Fitting a minibinder to the helical face of NblA

The surface this binder covers on NblA, a phycobilisome degradation protein from cyanobacteria, is mostly helical, with loops contributing at its edges. Leucines, phenylalanines and a methionine share it with glutamines and charged side chains. The binder is an 88-residue miniprotein that meets this face mainly through its second and fourth helices.

Target sequence: MKLIREVVKQALNTGYLTLEAEDSLRNMLRHKYETEDFEAFIQLQQAAMTGDVKQESRERALVQSY

Starting binder sequence: SNVKIDEKMTFKEALKTLKELIQDPEATKEEKLEVLKILFKNSQEAMEENDEEIKKLIREVKKIIEEKKLKSIGIFVDFVLNDVLESN

Predicted structure:
């Protein structure tokens, strides 16, 4: 079973949140999770806000609008 | 920002605050994150309430996000706000 904190760590390291990782996070966040996993998700959101992590889903939408 | 953020805010109150923060050029990332935490923690209750005013507010927030091209909060919108909006 993959942990939210592990998915977040990988995205922070690469600077990129893949569609697969996003779907995994969505599913895991609908179930019970630990405080550490919630805090990891918040770190991911913060990194997206600063531009340190790009979301594949958002990047695809930008390309399609071109 | 002069917006007061209290962890005891309801989902509806936090959503109104988020709407203000995303339109406020002086709002900090920390303020936005604190409000997002409150929304996340209370999303299950909001889904159970099935409150039409909450759903209207979500649609307004999503419209502002799209108009201002606010990519940075899209993760939260996709995971929390859409789930609440689509609940019965």
């Amino acid at each position: 079973m993959k942990l939210i904190r592990e998915v977040v760590k990988q995205a922070l390291n690469t600077g990129y949140l893949t569609l697969e990782a996003e779907d995994s996070l969505r599913n895991m966040l609908r179930h019970k999770y630990e405080t550490e996993d919630f805090e990891a998700f918040i770190q991911l959101q913060q990194a997206a806000m600063t531009g340190d992590v790009k979301q594949e889903s958002r990047e695809r939408a930008l390309v399609q609008s071109y | 920002s002069n917006v007061k953020i209290d962890e005891k805010m309801t989902f509806k109150e936090a959503l109104k605050t988020l709407k203000e923060l995303i339109q406020d050029p002086e709002a900090t990332k920390e303020e936005k994150l604190e409000v997002l935490k409150i929304l996340f923690k209370n999303s299950q209750e909001a889904m159970e309430e099935n409150d039409e005013e909450i759903k209207k507010l979500i649609r307004e927030v999503k419209k502002i996000i799209e108009e201002k091209k606010l990519k940075s909060i899209g993760i939260f919108v996709d995971f929390v706000l859409n789930d609440v909006l689509e609940s019965n």

Every structure and outcome here comes from computation, and nothing has been measured. Each mutant is compared with its parent, the best design so far, and a mutation is carried forward only if it ranks higher.

For binding to the target, D78→G is predicted to be neutral. The binder's D78, on helix 4, sits near another negative charge, the target's E22. Glycine removes that pairing but makes no lasting contact of its own, and the starting design remains the parent.

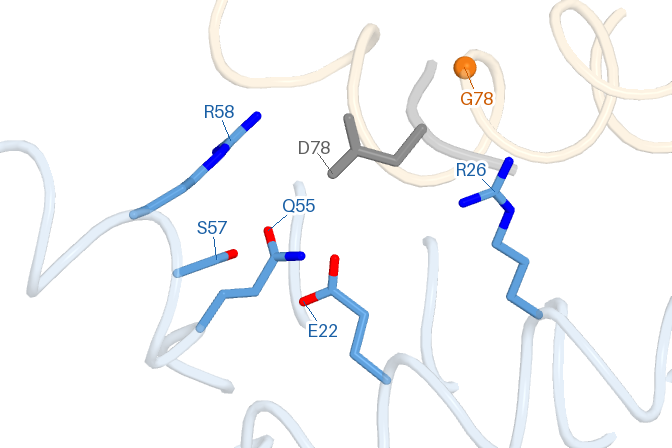
D78→G, with the old side chain in gray, the new residue in orange and target residues E22, R26, Q55, S57 and R58 in blue. These views use one predicted model apiece and draw its polar contacts as dashes; only those that persist from model to model count as bonds in the text.

Predicted affinity is maintained after F76→S, also on helix 4. The backbone keeps its hydrogen bond to the target's Q45, and the serine side chain now bonds to it too. The binder's I75 and D78 also gain hydrogen bonds to the target's Q55, yet these additions bring no clear advantage, so F76 stays.

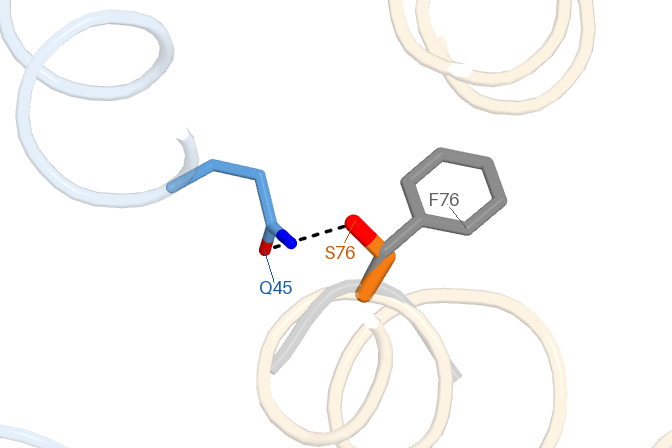
F76→S beside the target's Q45.

Introduced into the loop before helix 4, S72→I is a neutral change for modelled binding. Serine rests against the target's M49 and makes a backbone hydrogen bond to its Q45, whereas isoleucine only grazes M49. The loss seems tolerable, but the mutation is not kept.

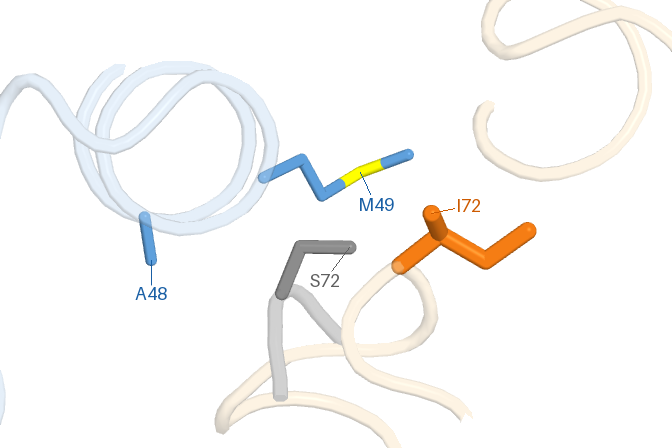
S72→I near the target's A48 and M49.

Following S43→V, on helix 2, predicted binding is enhanced, and this mutant becomes the parent. Neither residue has a lasting contact with the target. The gains appear on helix 4, where the binder's I75 now lies against the target's Q45, and both the I75 backbone and D78 hydrogen-bond to the target's Q55. Valine may alter how the binder's helices sit together, though the contacts do not establish a cause.

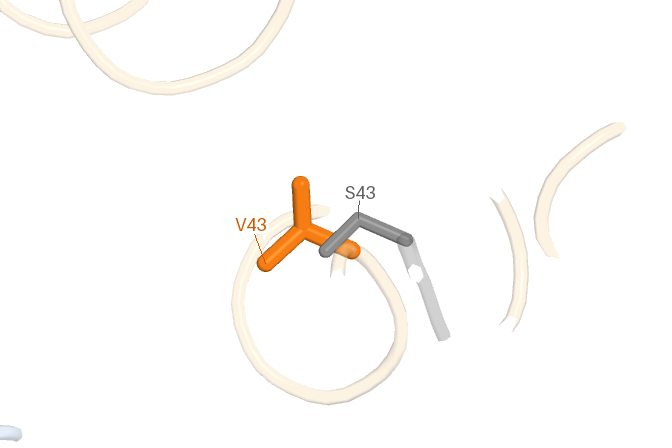
S43→V, with no target residue close enough to be drawn.

The loop mutation I73→L is computed to be neutral for binding. Either side chain just brushes the target's Q45. Nearby contacts shuffle, with the binder's F40 gaining the target's I42 and Q45 while losing its L29, and the parent is unchanged.

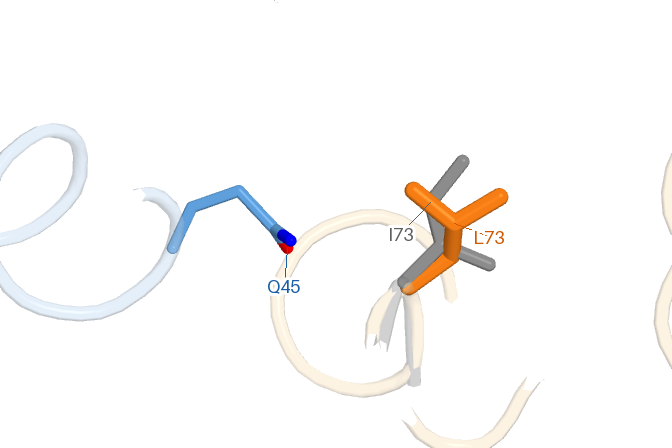
I73→L next to the target's Q45.

With F40→N, expected affinity decreases sharply. In the parent, this helix 2 phenylalanine nestles among the target's L29, Y33, F38 and F41. With asparagine, the binder cannot be placed reliably on the target, so there are no new contacts to read. A small polar amide is probably a poor partner for such a hydrophobic patch, and the mutant is dropped.

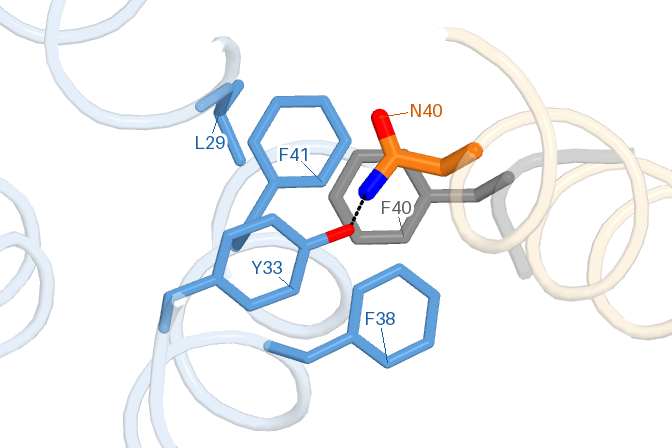
F40→N among the target's L29, Y33, F38 and F41.

On helix 2, K29→M makes little difference to predicted binding. Lysine leans on the target's M49, and methionine extends that contact to the target's Q46 and T50. Touching more surface does not lift the ranking, so K29 stays.

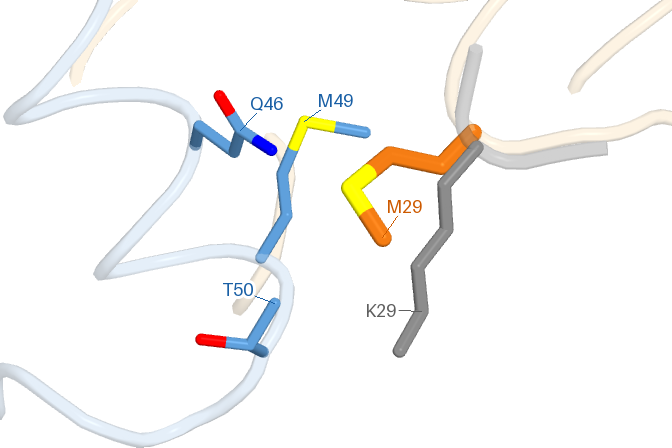
K29→M alongside the target's Q46, M49 and T50.

After D83→I, on helix 4, modelled binding is essentially unaltered. Aspartate forms a salt bridge with the target's R30, while isoleucine makes only glancing contact with that arginine and the target's L29. The salt bridge may be worth little overall, as is common when water competes for the charges. The parent keeps D83.

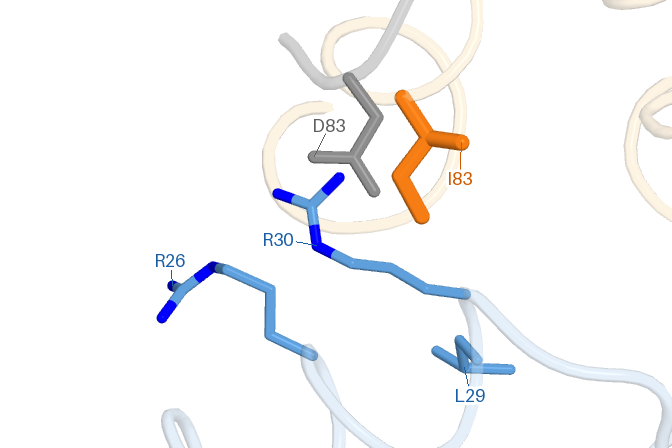
D83→I near the target's R26, L29 and R30.

For predicted binding, F79→T is strongly beneficial. This helix 4 phenylalanine touches the target's E22, L25, R26, L29 and F41, whereas threonine rests only on R26. Elsewhere, the binder's F40 gains a backbone hydrogen bond to the target's Y33, and the binder's Q44 bonds to the backbone of the target's L29. The binder's I75 trades the target's Q45 for A48, and its K71 leaves the target's L62. One reading is that the bulky ring props the proteins apart, and a smaller residue lets them settle. The new parent carries S43→V/F79→T.

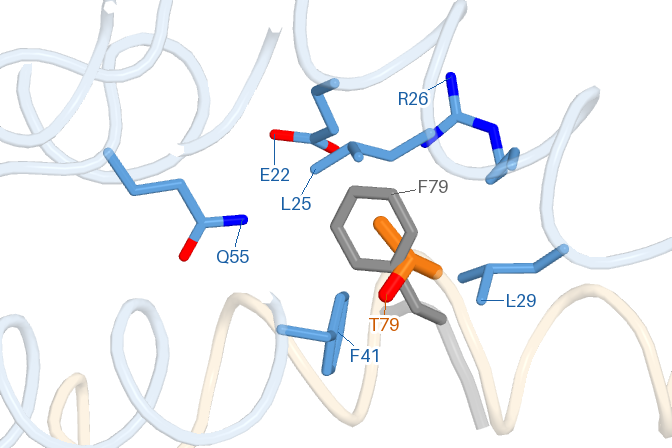
F79→T facing the target's E22, L25, R26, L29, F41 and Q55.

Against this parent, computed affinity holds steady with K32→L. The binder's helix 2 lysine scarcely reaches the target's M49, and leucine makes fuller contact, while the binder's I75 loses touch with the target's F41. The mutation is not carried forward.

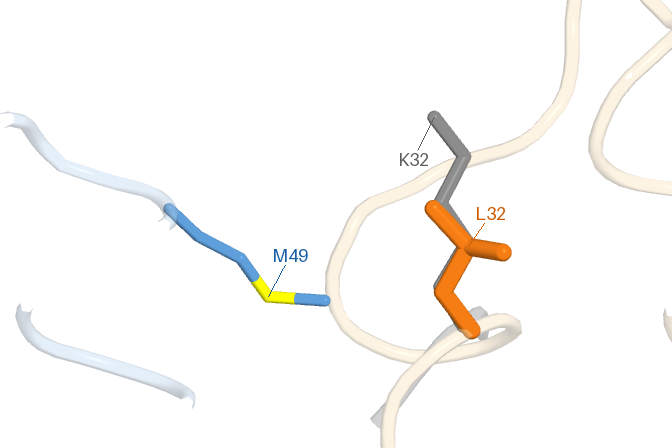
K32→L beside the target's M49.

Introduced into the current parent, D78→G is a large setback for predicted binding. The aspartate is still near the target's E22, but it now also has a salt bridge with the target's R58, a hydrogen bond to its Q55 and a backbone hydrogen bond to its R26. Glycine retains only a faint contact with R26, and the bond from the binder's Q44 to the target's L29 disappears. The same mutation is neutral in the starting design, so its cost seems to depend on the partners D78 has since acquired. Aspartate stays.

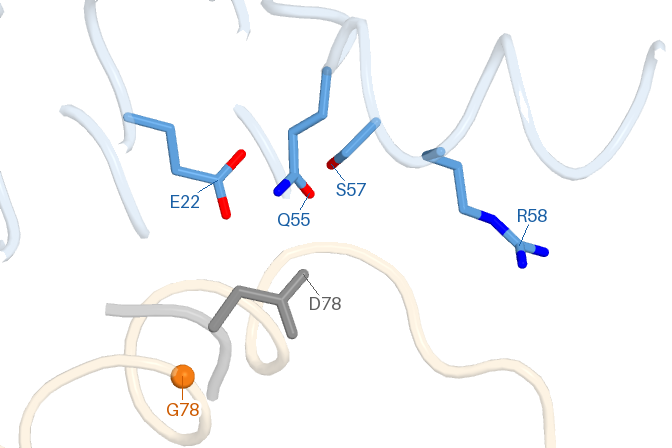
D78→G with the target's E22, Q55, S57 and R58.

Following I75→S, modelled binding is greatly reduced. From helix 4, isoleucine reaches the target's L17, F41, L44, A48 and Q55. Serine keeps the backbone bond to Q55 and forms side-chain hydrogen bonds with the target's E22, Q55 and S57, but gives up the hydrophobic cluster. Those polar bonds apparently cannot repay the loss of buried nonpolar surface, and I75 is retained.

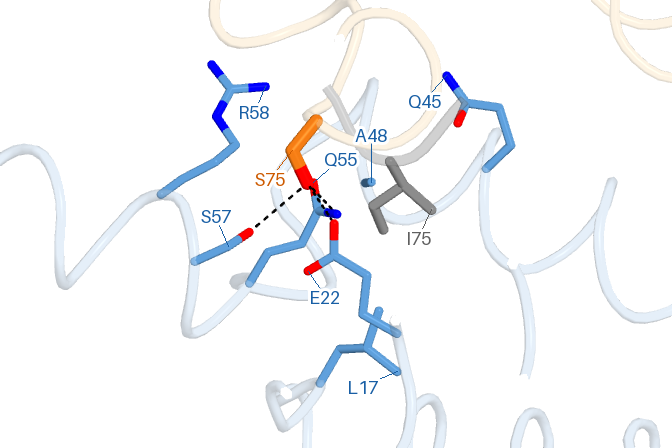
I75→S amid the target's L17, E22, Q45, A48, Q55, S57 and R58.

For binding to the target, F40→D is predicted to be highly detrimental. Aspartate hydrogen-bonds to the target's Y33 and touches its F38, but loses the ring's contacts with the target's L29 and F41. The binder's L36, K37 and K41 also lose contacts along helix 2. Placing a charge against this greasy patch is likely costly, and the parent stands.

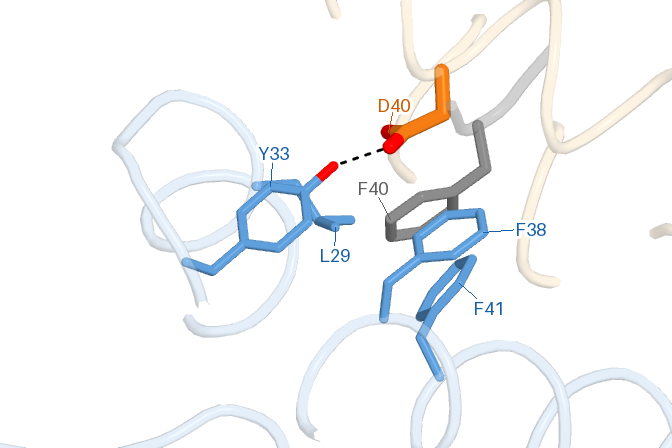
F40→D against the target's L29, Y33, F38 and F41.

Expected affinity is maintained with P25→K. Neither proline nor lysine engages the target steadily from this binder loop, and the proline stays.

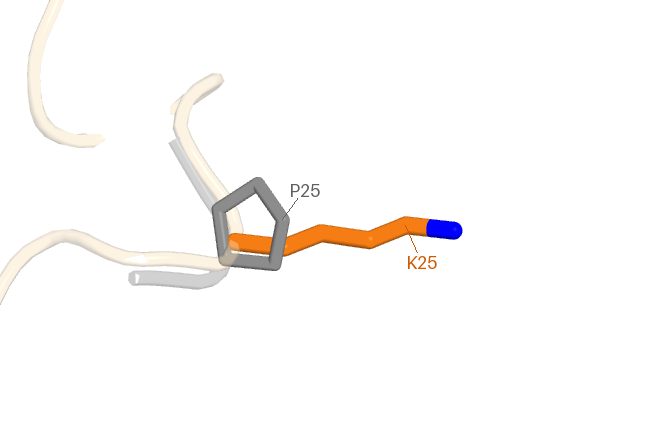
P25→K, with no target residue near enough to show.

Back on helix 2, F40→L is an improvement for predicted binding. Leucine keeps the backbone hydrogen bond to the target's Y33 and the contacts with its Y33, F38 and F41, while exchanging its L29 for I42. Unlike asparagine or aspartate, it preserves the hydrophobic character of the position, and its shape may suit the patch better than a flat ring. The parent now carries F40→L/S43→V/F79→T.

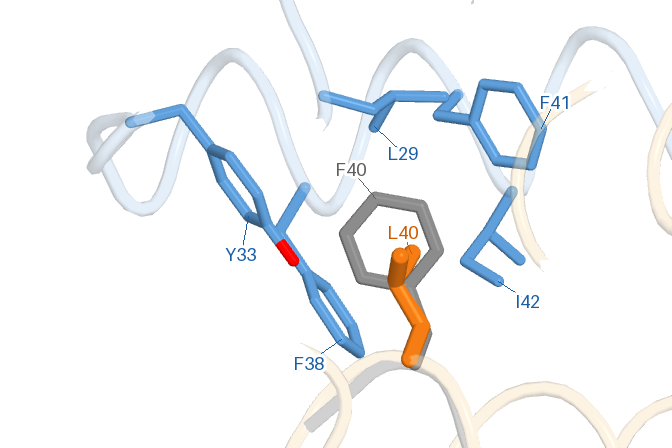
F40→L among the target's L29, Y33, F38, F41 and I42.

After N82→M, on helix 4, computed binding is about the same. Methionine lies against the target's R26, which asparagine only skims, and the binder's E86 gains a salt bridge with the target's R30. These extra contacts bring no clear benefit, so N82 remains.

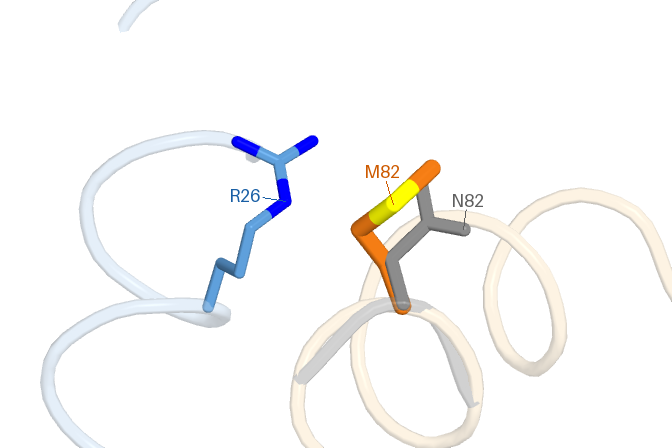
N82→M beside the target's R26.

The conservative swap D6→E is neutral for predicted binding. It preserves the charge at a binder loop position where neither residue has a regular partner on the target, and it is not kept.

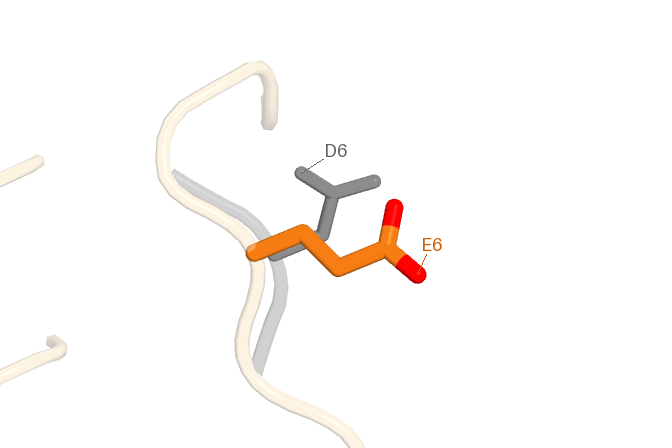
D6→E, with no target residue within drawing range.

With L40→V, modelled affinity decreases steeply. Valine keeps the backbone bond to the target's Y33 and still touches its F38 and F41, but no longer sits against its Y33 or I42. The binder's L33 also loses the target's I42, and its F76 loses the target's F41. Being hydrophobic is evidently not enough: valine is probably too short, and its branching next to the backbone is less suited to a helix. Leucine stays.

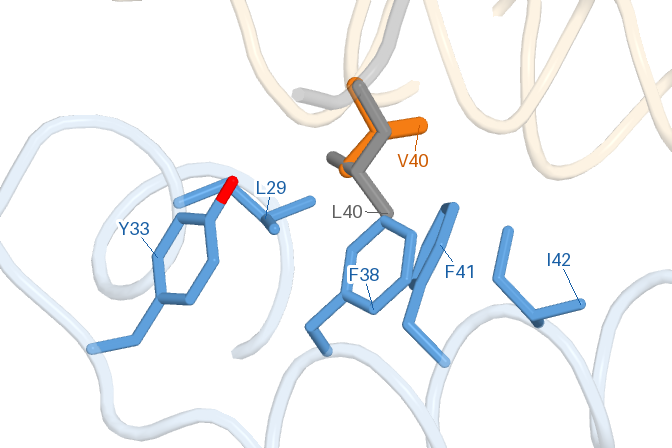
L40→V facing the target's L29, Y33, F38, F41 and I42.

Introduced on helix 4, D83→L is a neutral change for predicted binding. Leucine gives up the salt bridge with the target's R30, stays against both that arginine and the target's R26, and adds its L29. As with isoleucine here, the charge appears dispensable, and the parent is unchanged.

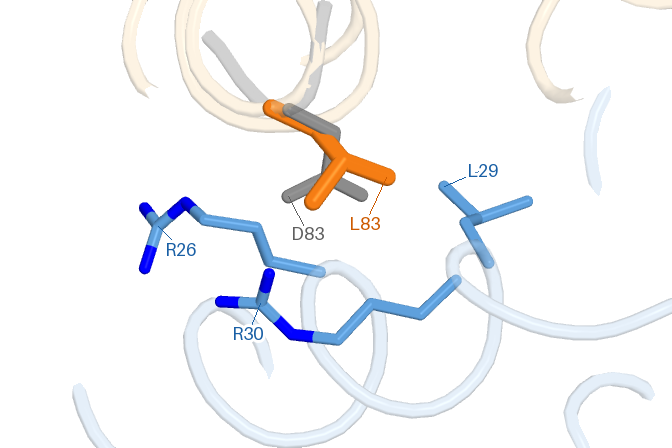
D83→L near the target's R26, L29 and R30.

The best design in the series is F40→L/S43→V/F79→T. It ranks far above the start for predicted binding, and its interface is modelled with confidence.

Final binder sequence: SNVKIDEKMTFKEALKTLKELIQDPEATKEEKLEVLKILLKNVQEAMEENDEEIKKLIREVKKIIEEKKLKSIGIFVDTVLNDVLESN

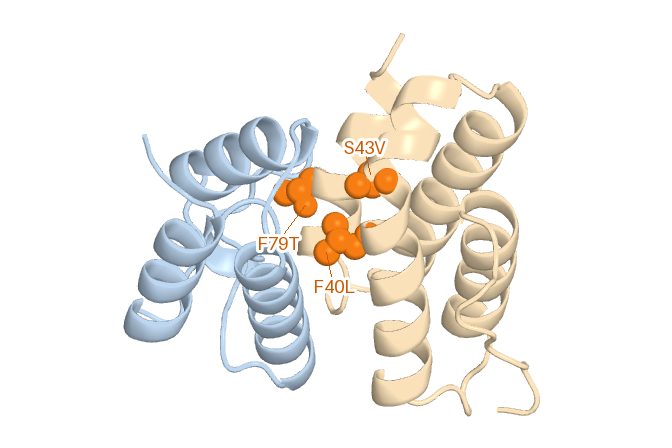
The whole final complex, with the target in pale blue, the binder in pale orange and the side chains that differ from the start as orange spheres.

Against this face of NblA, the predictions favor hydrophobic anchors at binder positions 40 and 75. Position 40 needs a nonpolar side chain with enough reach for the patch around the target's Y33, F38, F41 and I42. Leucine does best among those tried and phenylalanine serves, while valine, asparagine and aspartate are ones to avoid. At 75, isoleucine against the target's L17, F41, L44 and A48 is much preferred to serine, despite the hydrogen bonds serine offers.

Around those anchors, the predictions favor threonine over a bulky ring at binder position 79, and valine over serine at 43, whose effect appears indirect. With both in place, position 78 should keep its aspartate, which pairs with the target's R58 and Q55. Hydrophobic replacements at binder positions 29, 32, 72, 82 and 83 bring no clear predicted gain, so well-sized anchors and room to seat them appear to matter more than extra contact.